Student: The target is a DUF2730 family protein from Haemophilus, with this sequence: MLEIIEFLQKHWSIVMAVGGIVWTYFWLTMDSKYARKADVADLRKAIDNNEKSLSEMKGELRHLPTSQDVSELRILITEMKGKSDVLSTNIKTLNHQVALLIEKEVSKE

The starting design is a 75-residue minibinder: SESKAVRRRVKAKIYRVLALTQAIIENHPSPGIMPETLQEIQKLNQEILALIREARRVMAREAAREERRARGEPP

Computed backbone of the complex, before any changes:
């Protein structure tokens, strides 16, 4: 019993740390309904910047003499564009889902 | 050639970007990982652009040397 206070204080620190981590994750989850819309906008902006970079890469490659290596690079950049389009579609879907959730919350009467 | 070496470096970075993009597509429900990976993709894309521009510069320099040689000018 006498050493129980020290063990409780040590175990209490672990419990508080775990509880703090769970509470922080819960706050991040609860805030992310509205912060998720802002996060989706930031992700969309990053994707748009990447797509701009891909377009610039294609333009820069046009100024190189045609060769097997340049054609291979052009194909790879096209593949990057394809994956970027998939990611953009996924972000658009996420944005629509977030918007629908917000609309449901607002339309509660 | 120097231009070919630069293009090989571009190819390697493109494969890295493809792998990172695929990882985001497969793991996009994990927002804490996605922002850092997107930042790395943006950095790699800027490096790729710089290397492609370097490759253009190298090839323009090589073309100028070949033109001067064809005219009988010193390299």
């Amino acid at each position: 019993m006498l050493e129980i206070i020290e063990f409780l204080q040590k175990h209490w620190s672990i419990v508080m740390a775990v509880g703090g981590i769970v509470w922080t994750y819960f706050w991040l989850t609860m805030d992310s309904k509205y912060a998720r819309k802002a996060d989706v906008a930031d992700l969309r902006k990053a994707i748009d910047n990447n797509e701009k970079s891909l377009s610039e890469m294609k333009g820069e490659l046009r100024h190189l003499p045609t060769s097997q290596d340049v054609s291979e690079l052009r194909i790879l950049i096209t593949e990057m564009k394809g994956k970027s389009d998939v990611l953009s579609t996924n972000i658009k879907t996420l944005n629509h889902q977030v918007a629908l959730l917000i609309e449901k919350e607002v339309s509660k009467e | 050639s120097e231009s070919k070496a630069v293009r090989r470096r571009v190819k390697a970075k493109i494969y890295r970007v493809l792998a990172l993009t695929q990882a985001i597509i497969e793991n996009h429900p994990s927002p804490g990982i996605m922002p850092e990976t997107l930042q790395e993709i943006q950095k790699l894309n800027q490096e790729i652009l710089a290397l492609i521009r370097e490759a253009r510069r190298v090839m323009a320099r090589e073309a100028a040397r070949e033109e001067r040689r064809a005219r009988g000018e010193p390299p």

Where do they meet?

Tutor: Along a mostly helical stretch of the target. The binder's first helix covers target Leu73, Leu76, Met80 and Leu87, with salt bridges to Asp69 and Glu72 alongside. Its second helix runs past target Leu43, Ser53, Met57 and Glu60 to the loop at Leu64 and Pro65. Every structure and binding outcome here comes from computation, not experiment.

Student: What does Ala55→Thr do in the binder?

Tutor: It is predicted to be harmless, with no gain. Alanine, on the second helix, only grazes target Leu64, while threonine rests against it. Binder Arg56 also stops packing against target Glu60. The starting design remains the template, the best so far, on which variants are built.

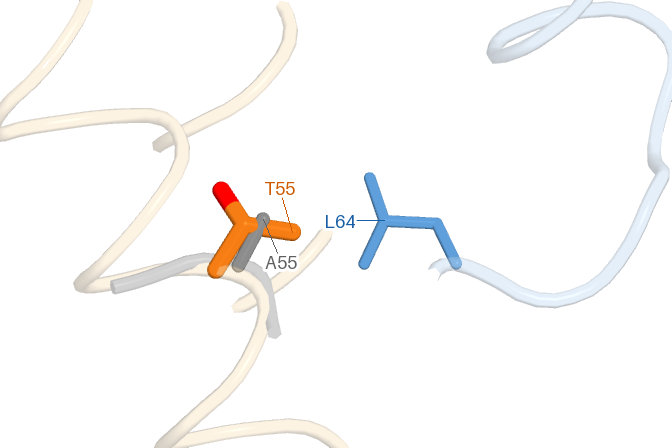
Ala55→Thr beside target Leu64, with the old side chain gray, the new one orange and the target blue. In every panel, a dashed line is a polar contact in that particular model; some don't hold up in repeat predictions, and the text doesn't count them.

Student: And Gln22→Arg/Arg56→Asp?

Tutor: This variant is far less likely to bind, by the model. In the template, Gln22 hydrogen-bonds to target Lys83, and Arg56 forms a salt bridge with target Glu60. The variant cannot be placed reliably, so its contacts are unknown. Each mutation would bring like charges together, suggesting repulsion, but neither can be singled out.

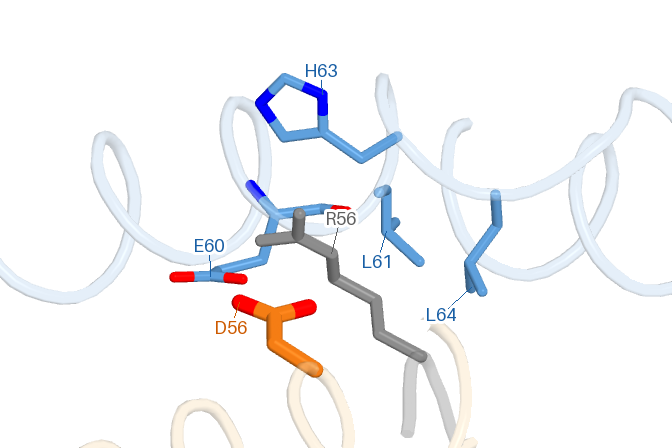
Arg56→Asp laid onto the template's pose, with target Glu60, Leu61, His63 and Leu64.

Student: How about Lys11→Leu/Ala55→Lys?

Tutor: The pair is predicted to be harmful. Binder Lys11, on the first helix, pairs with target Glu72 and lies against Leu76. Leucine touches target Leu73 instead, and binder Arg7 takes up a bridge to Glu72. The new Lys55 hardly reaches target Leu64. A charge may suit that greasy neighbor poorly, though this variant cannot separate the mutations.

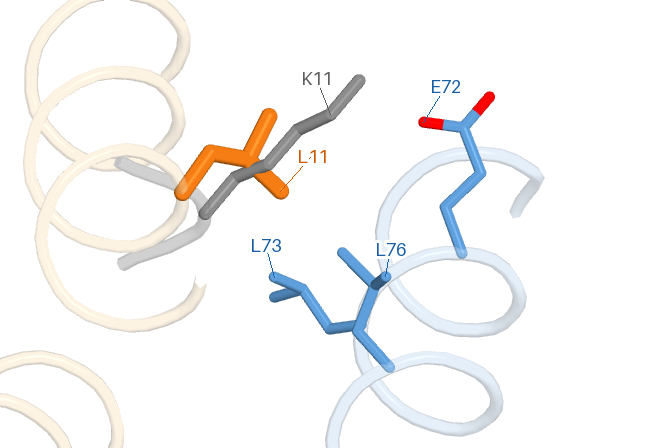
Lys11→Leu with target Glu72, Leu73 and Leu76.

Student: What happens with Pro35→Leu?

Tutor: By the model, the design is far more likely to bind. Proline makes no lasting target contact, whereas leucine meets target Asp42 and Leu43. Further along the second helix, binder Gln42 gains hydrogen bonds to target Ser53 and the Asn50 backbone, while binder Leu38 leaves target Leu43. Proline restricts the backbone and cannot donate a helical hydrogen bond, so its removal may matter more than leucine's contacts. This becomes the template.

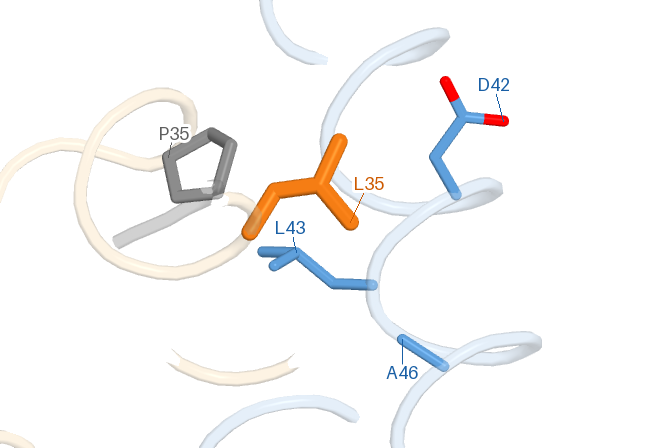
Pro35→Leu with target Asp42, Leu43 and Ala46.

Student: And Val10→Ile/Ile52→Leu?

Tutor: Together they are predicted to be helpful, and both enter the template. Binder Ile10 touches target Leu73, as valine does. Binder Leu52 keeps target Met57 and Glu60 but gives up Leu61, and binder Arg56 loses its bridge to Glu60. These contacts do not explain the gain; a better hydrophobic fit at either position is possible.

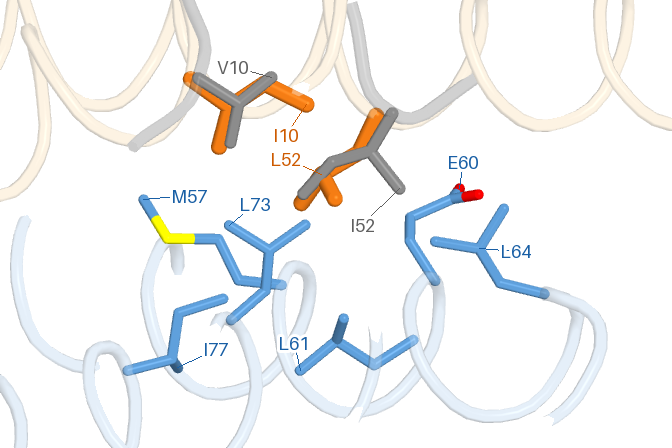
Val10→Ile/Ile52→Leu among target Met57, Glu60, Leu61, Leu64, Leu73 and Ile77.

Student: What about Arg53→Lys/Arg65→Glu?

Tutor: Predicted binding is about the same, so the template stays. Binder Lys53 still lies against target Glu60 but lacks arginine's salt bridge, which therefore looks dispensable. Binder position 65 has no stable target contact with either charge.

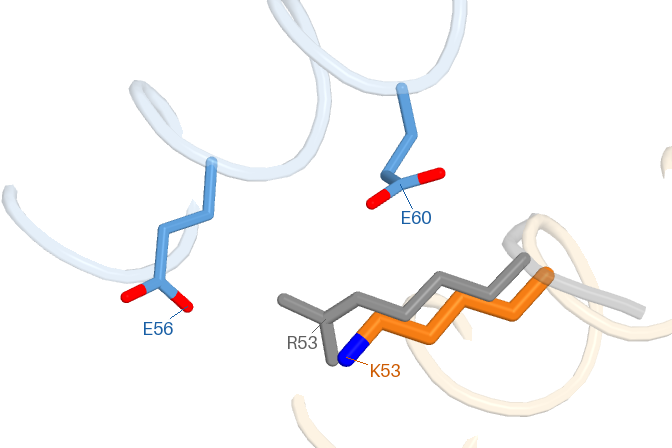
Arg53→Lys with target Glu56 and Glu60.

Student: How does Met34→Leu/Arg56→Leu fare?

Tutor: It is predicted to be very harmful. Binder residue 34 trades target Leu43 and Ile91 for Leu94. Binder residue 56 leaves target His63 and Leu64 for Met57, Leu61 and Leu73. The whole binder moves, and its Ile10 and Lys11 lose target Leu73. Leu56 may favor a competing hydrophobic arrangement, but the mutation at 34 could contribute too.

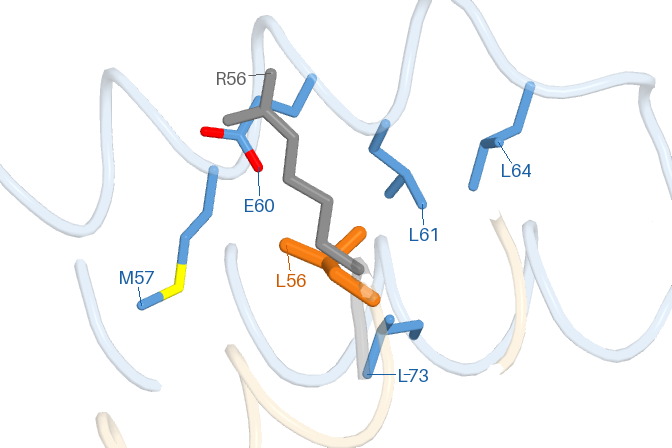
Arg56→Leu, with the template laid onto the variant's pose, near target Met57, Glu60, Leu61, Leu64 and Leu73.

Student: What does Leu35→Tyr do?

Tutor: The model finds it about as likely to bind. Tyrosine keeps target Asp42 and exchanges Leu43 for Ala46. There seems to be room for a ring but no reward for it, and the template keeps leucine.

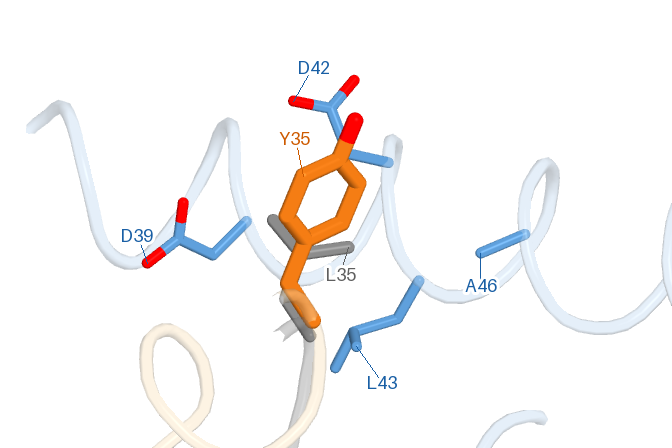
Leu35→Tyr with target Asp39, Asp42, Leu43 and Ala46.

Student: And Ala55→Leu?

Tutor: Harmless in the prediction, but not carried forward. Leucine reaches target Leu64 better than alanine, and binder Met59 gains target Val70, while binder Gln42 loses its hydrogen bond to the target Asn50 backbone. As with threonine, closer contact with the loop brings no net benefit.

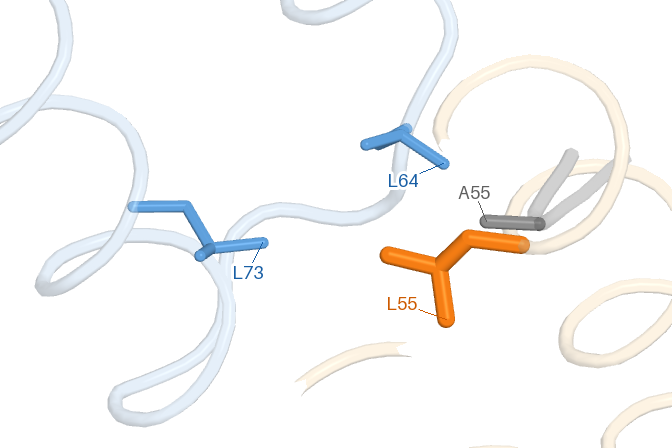
Ala55→Leu with target Leu64 and Leu73.

Student: What about Gln42→Glu?

Tutor: It is predicted to be neutral, and glutamine stays. Glutamate preserves the contact with target Asn49 and the hydrogen bond to Ser53, but loses the bond to the Asn50 backbone. That fits a side chain that can accept hydrogen bonds but no longer donate them, and suggests the backbone bond matters little.

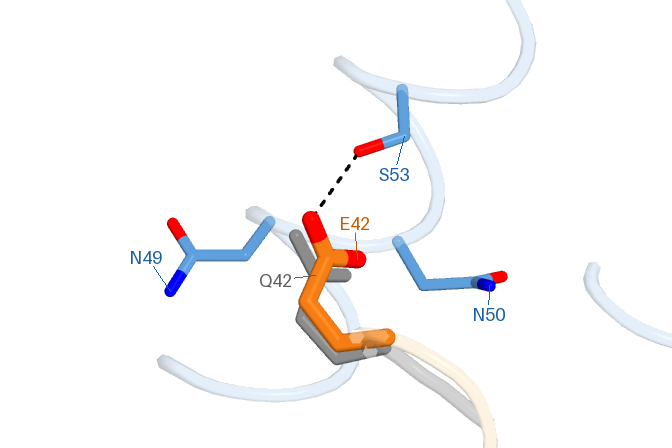
Gln42→Glu with target Asn49, Asn50 and Ser53.

Student: How does Lys11→Met/Leu52→Pro compare?

Tutor: It is much less likely to bind, by the model. The template's Lys11 contacts target Glu72, Leu73 and Leu76, and its Leu52 sits against target Met57 and Glu60. No trustworthy arrangement emerges for the variant. Proline within the second helix is the natural suspect, since it could kink a segment lining the interface, but it is not tested alone.

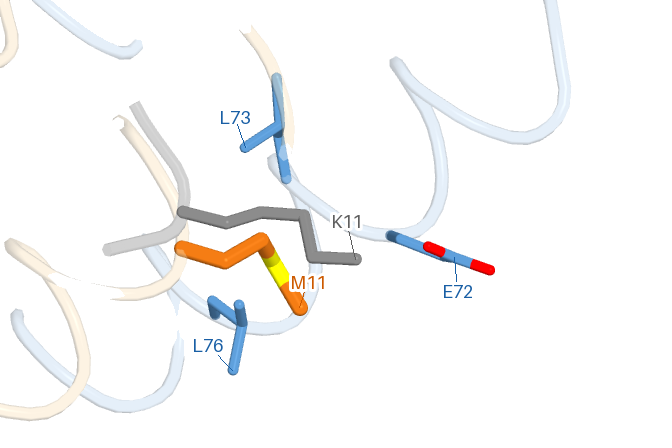
Lys11→Met with target Glu72, Leu73 and Leu76.

Student: And Thr21→Met/Leu35→Met?

Tutor: The predicted effect is negligible. On the first helix, Thr21 touches target Lys83, and methionine adds Met80 and Leu87. Binder Met35 adds target Ala46 to Asp42 and Leu43. Binder Ile25 gains target Leu87, while binder Gln42 loses its backbone bond to target Asn50. Broader contact need not mean a better design, and the template is unchanged.

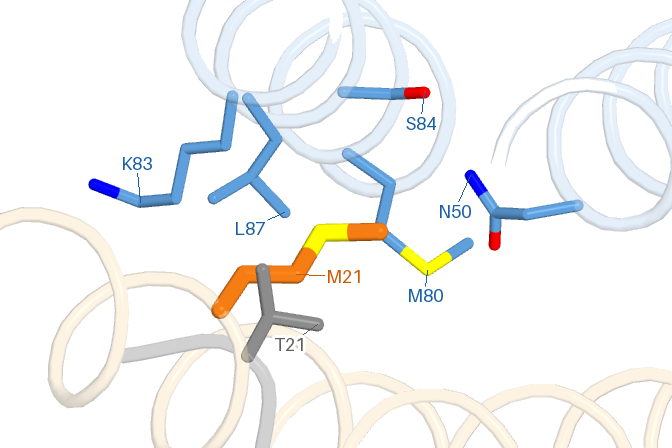
Thr21→Met with target Asn50, Met80, Lys83, Ser84 and Leu87.

Student: What does Lys11→Leu do alone?

Tutor: It is predicted to be harmless, though it is not adopted. Leucine keeps target Leu73 but loses Leu76 and the Glu72 salt bridge. Binder Arg7 again pairs with Glu72, perhaps compensating. This points toward Ala55→Lys, or the combination, as the trouble in the earlier pair, although the template differs now.

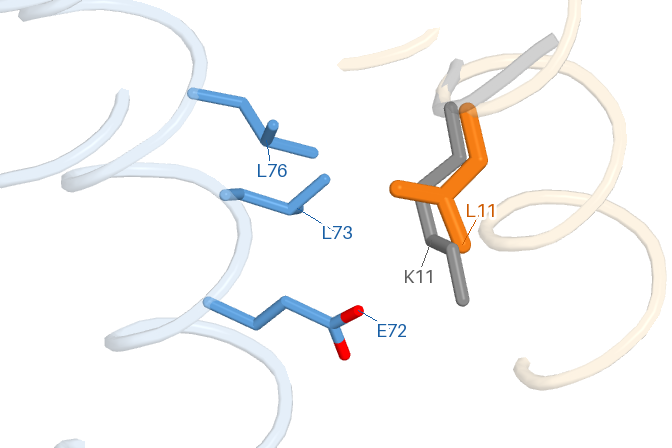
Lys11→Leu beside target Glu72, Leu73 and Leu76.

Student: How about Gly32→Tyr/Leu35→Ile?

Tutor: The variant is neither more nor less likely to bind, by the model. Despite its size, binder Tyr32 only brushes target Asp39, as glycine does. Binder Ile35 retains target Asp42 and Leu43, and binder Met34 loses target Ile91. The new side chains add little, and neither is kept.

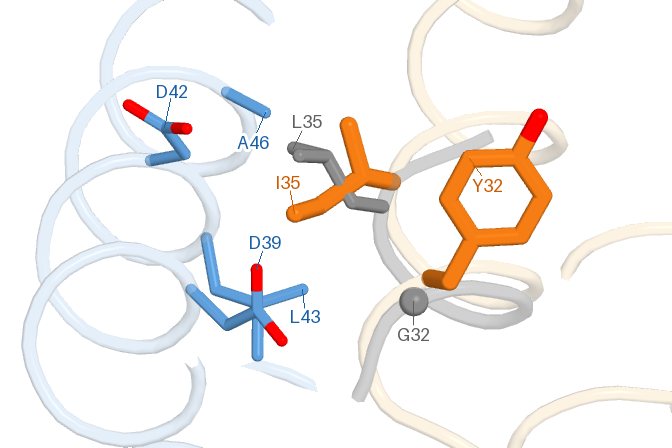
Gly32→Tyr/Leu35→Ile with target Asp39, Asp42, Leu43 and Ala46.

Student: And Pro31→Phe?

Tutor: Predicted binding hardly changes, so the template stands. Proline skims target Asp39, Leu43 and Leu94, whereas phenylalanine settles against target Arg36, Asp39, Val40 and Leu43. The added contact does not translate into a gain. Position 31 lies at the start of the binder's second helix, where proline is generally comfortable, so there may be no strain to relieve.

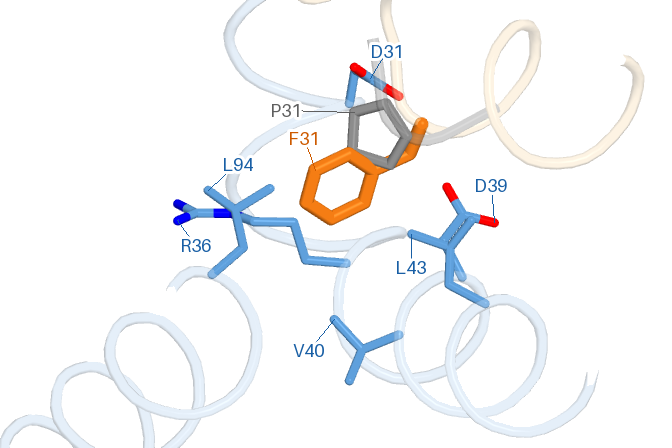
Pro31→Phe with target Asp31, Arg36, Asp39, Val40, Leu43 and Leu94.

Student: What happens with Leu35→Gly?

Tutor: It comes out as harmless in the model. Glycine gives up leucine's packing against target Asp42 and Leu43, leaving only a faint touch on Leu43, and binder Gln42 loses its bond to target Asn50. Leucine stays, but since even glycine serves, the gain at 35 probably comes from removing proline.

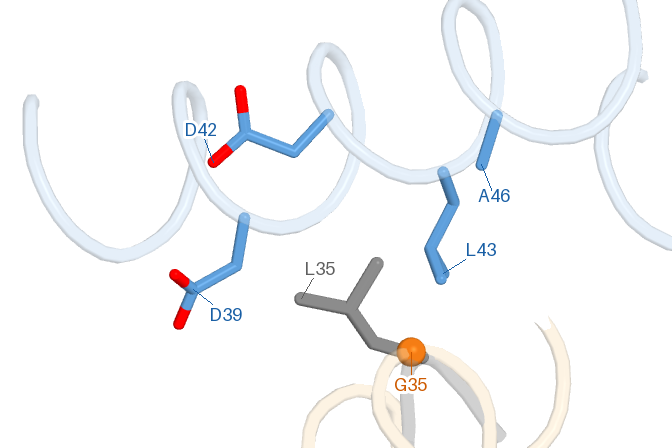
Leu35→Gly with target Asp39, Asp42, Leu43 and Ala46.

Student: What about Asn45→Leu?

Tutor: The prediction is neutral. Binder Asn45, midway along the second helix, meets target Ser53 and Met57. Leucine adds target Asn50, Leu54 and Met80, while binder Ile14 loses target Ile77. The gain on one helix may be offset on the other, and the template keeps asparagine.

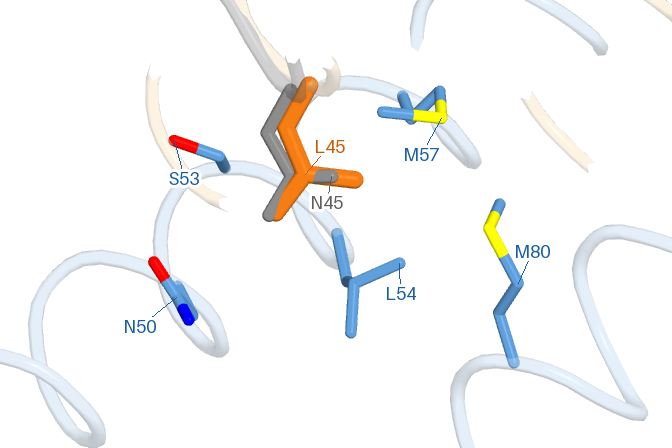
Asn45→Leu with target Asn50, Ser53, Leu54, Met57 and Met80.

Student: And Leu38→Ala/Arg56→Leu?

Tutor: The model makes this variant far less likely to bind. Binder Leu38 rests on target Ala46, whereas alanine only grazes target Leu43, Leu87 and Ile91. Binder Leu56 again abandons target His63 and Leu64 for Met57, Leu61 and Leu73. The binder repositions: its Arg7 gains target Glu72 and Leu76, but its Ile10 loses target Leu73 and its Ile14 loses target Leu76. Both variants containing Arg56→Leu shift, which implicates that mutation without isolating it.

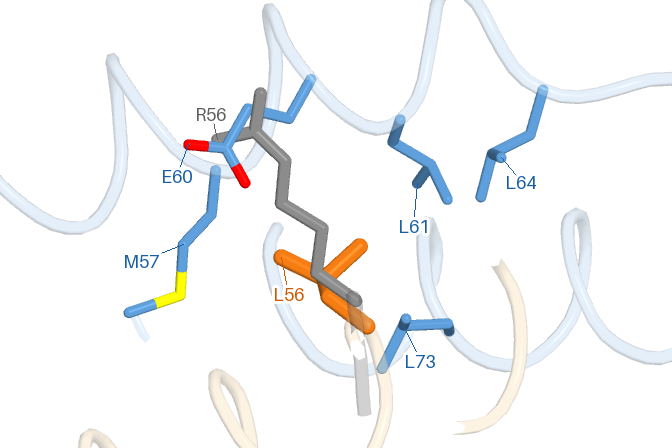
Arg56→Leu, with the template laid onto the variant's pose, beside target Met57, Glu60, Leu61, Leu64 and Leu73.

Student: Which design is best overall?

Tutor: The one carrying Val10→Ile/Pro35→Leu/Ile52→Leu. By the model, it is far more likely to bind than the start, and its interface is predicted with confidence.

Its sequence is: SESKAVRRRIKAKIYRVLALTQAIIENHPSPGIMLETLQEIQKLNQEILALLREARRVMAREAAREERRARGEPP

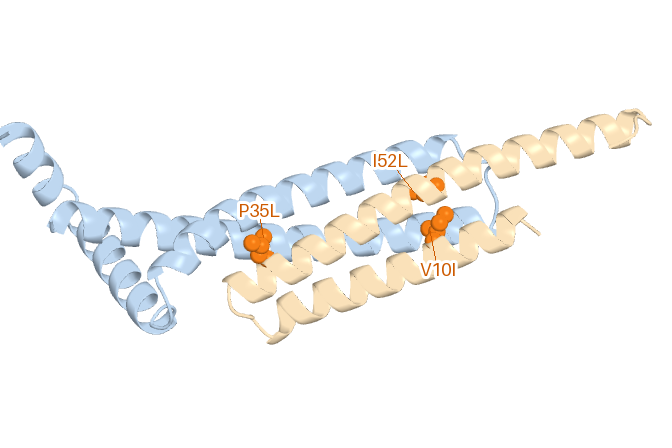
The whole complex, with the target pale blue, the binder pale orange and the side chains of Val10→Ile/Pro35→Leu/Ile52→Leu as orange spheres.

Student: So what does this target want from a binder?

Tutor: The predictions favor two intact helices with hydrophobic faces. On the first, binder Ile10, Ile14, Val17 and Leu18 cover the target from Leu73 to Met80, with binder Ile24 and Ile25 extending to target Leu87 and Val86. On the second, binder Ile48, Leu49 and Leu52 surround target Met57, and binder Met34 meets target Leu43. Most of these are supported by contacts alone, while Ile10 and Leu52 are favored as a pair.

At the polar edges, the favored design has Arg7 by target Asp69, Gln22 by target Lys83, and Arg56 by target His63 and Leu64. Every variant replacing Arg56 is predicted to be very harmful, though each carries another mutation. Binder position 35 accepts side chains from glycine to tyrosine, and the salt bridges from binder Lys11 and Arg53 each look optional.

The predictions argue against proline at binder position 35 and probably at 52, against like charges facing target Glu60 or Lys83, and tentatively against lysine at binder position 55. Extra bulk at binder positions 21, 31, 45 or 55 can add contact without improving predicted binding.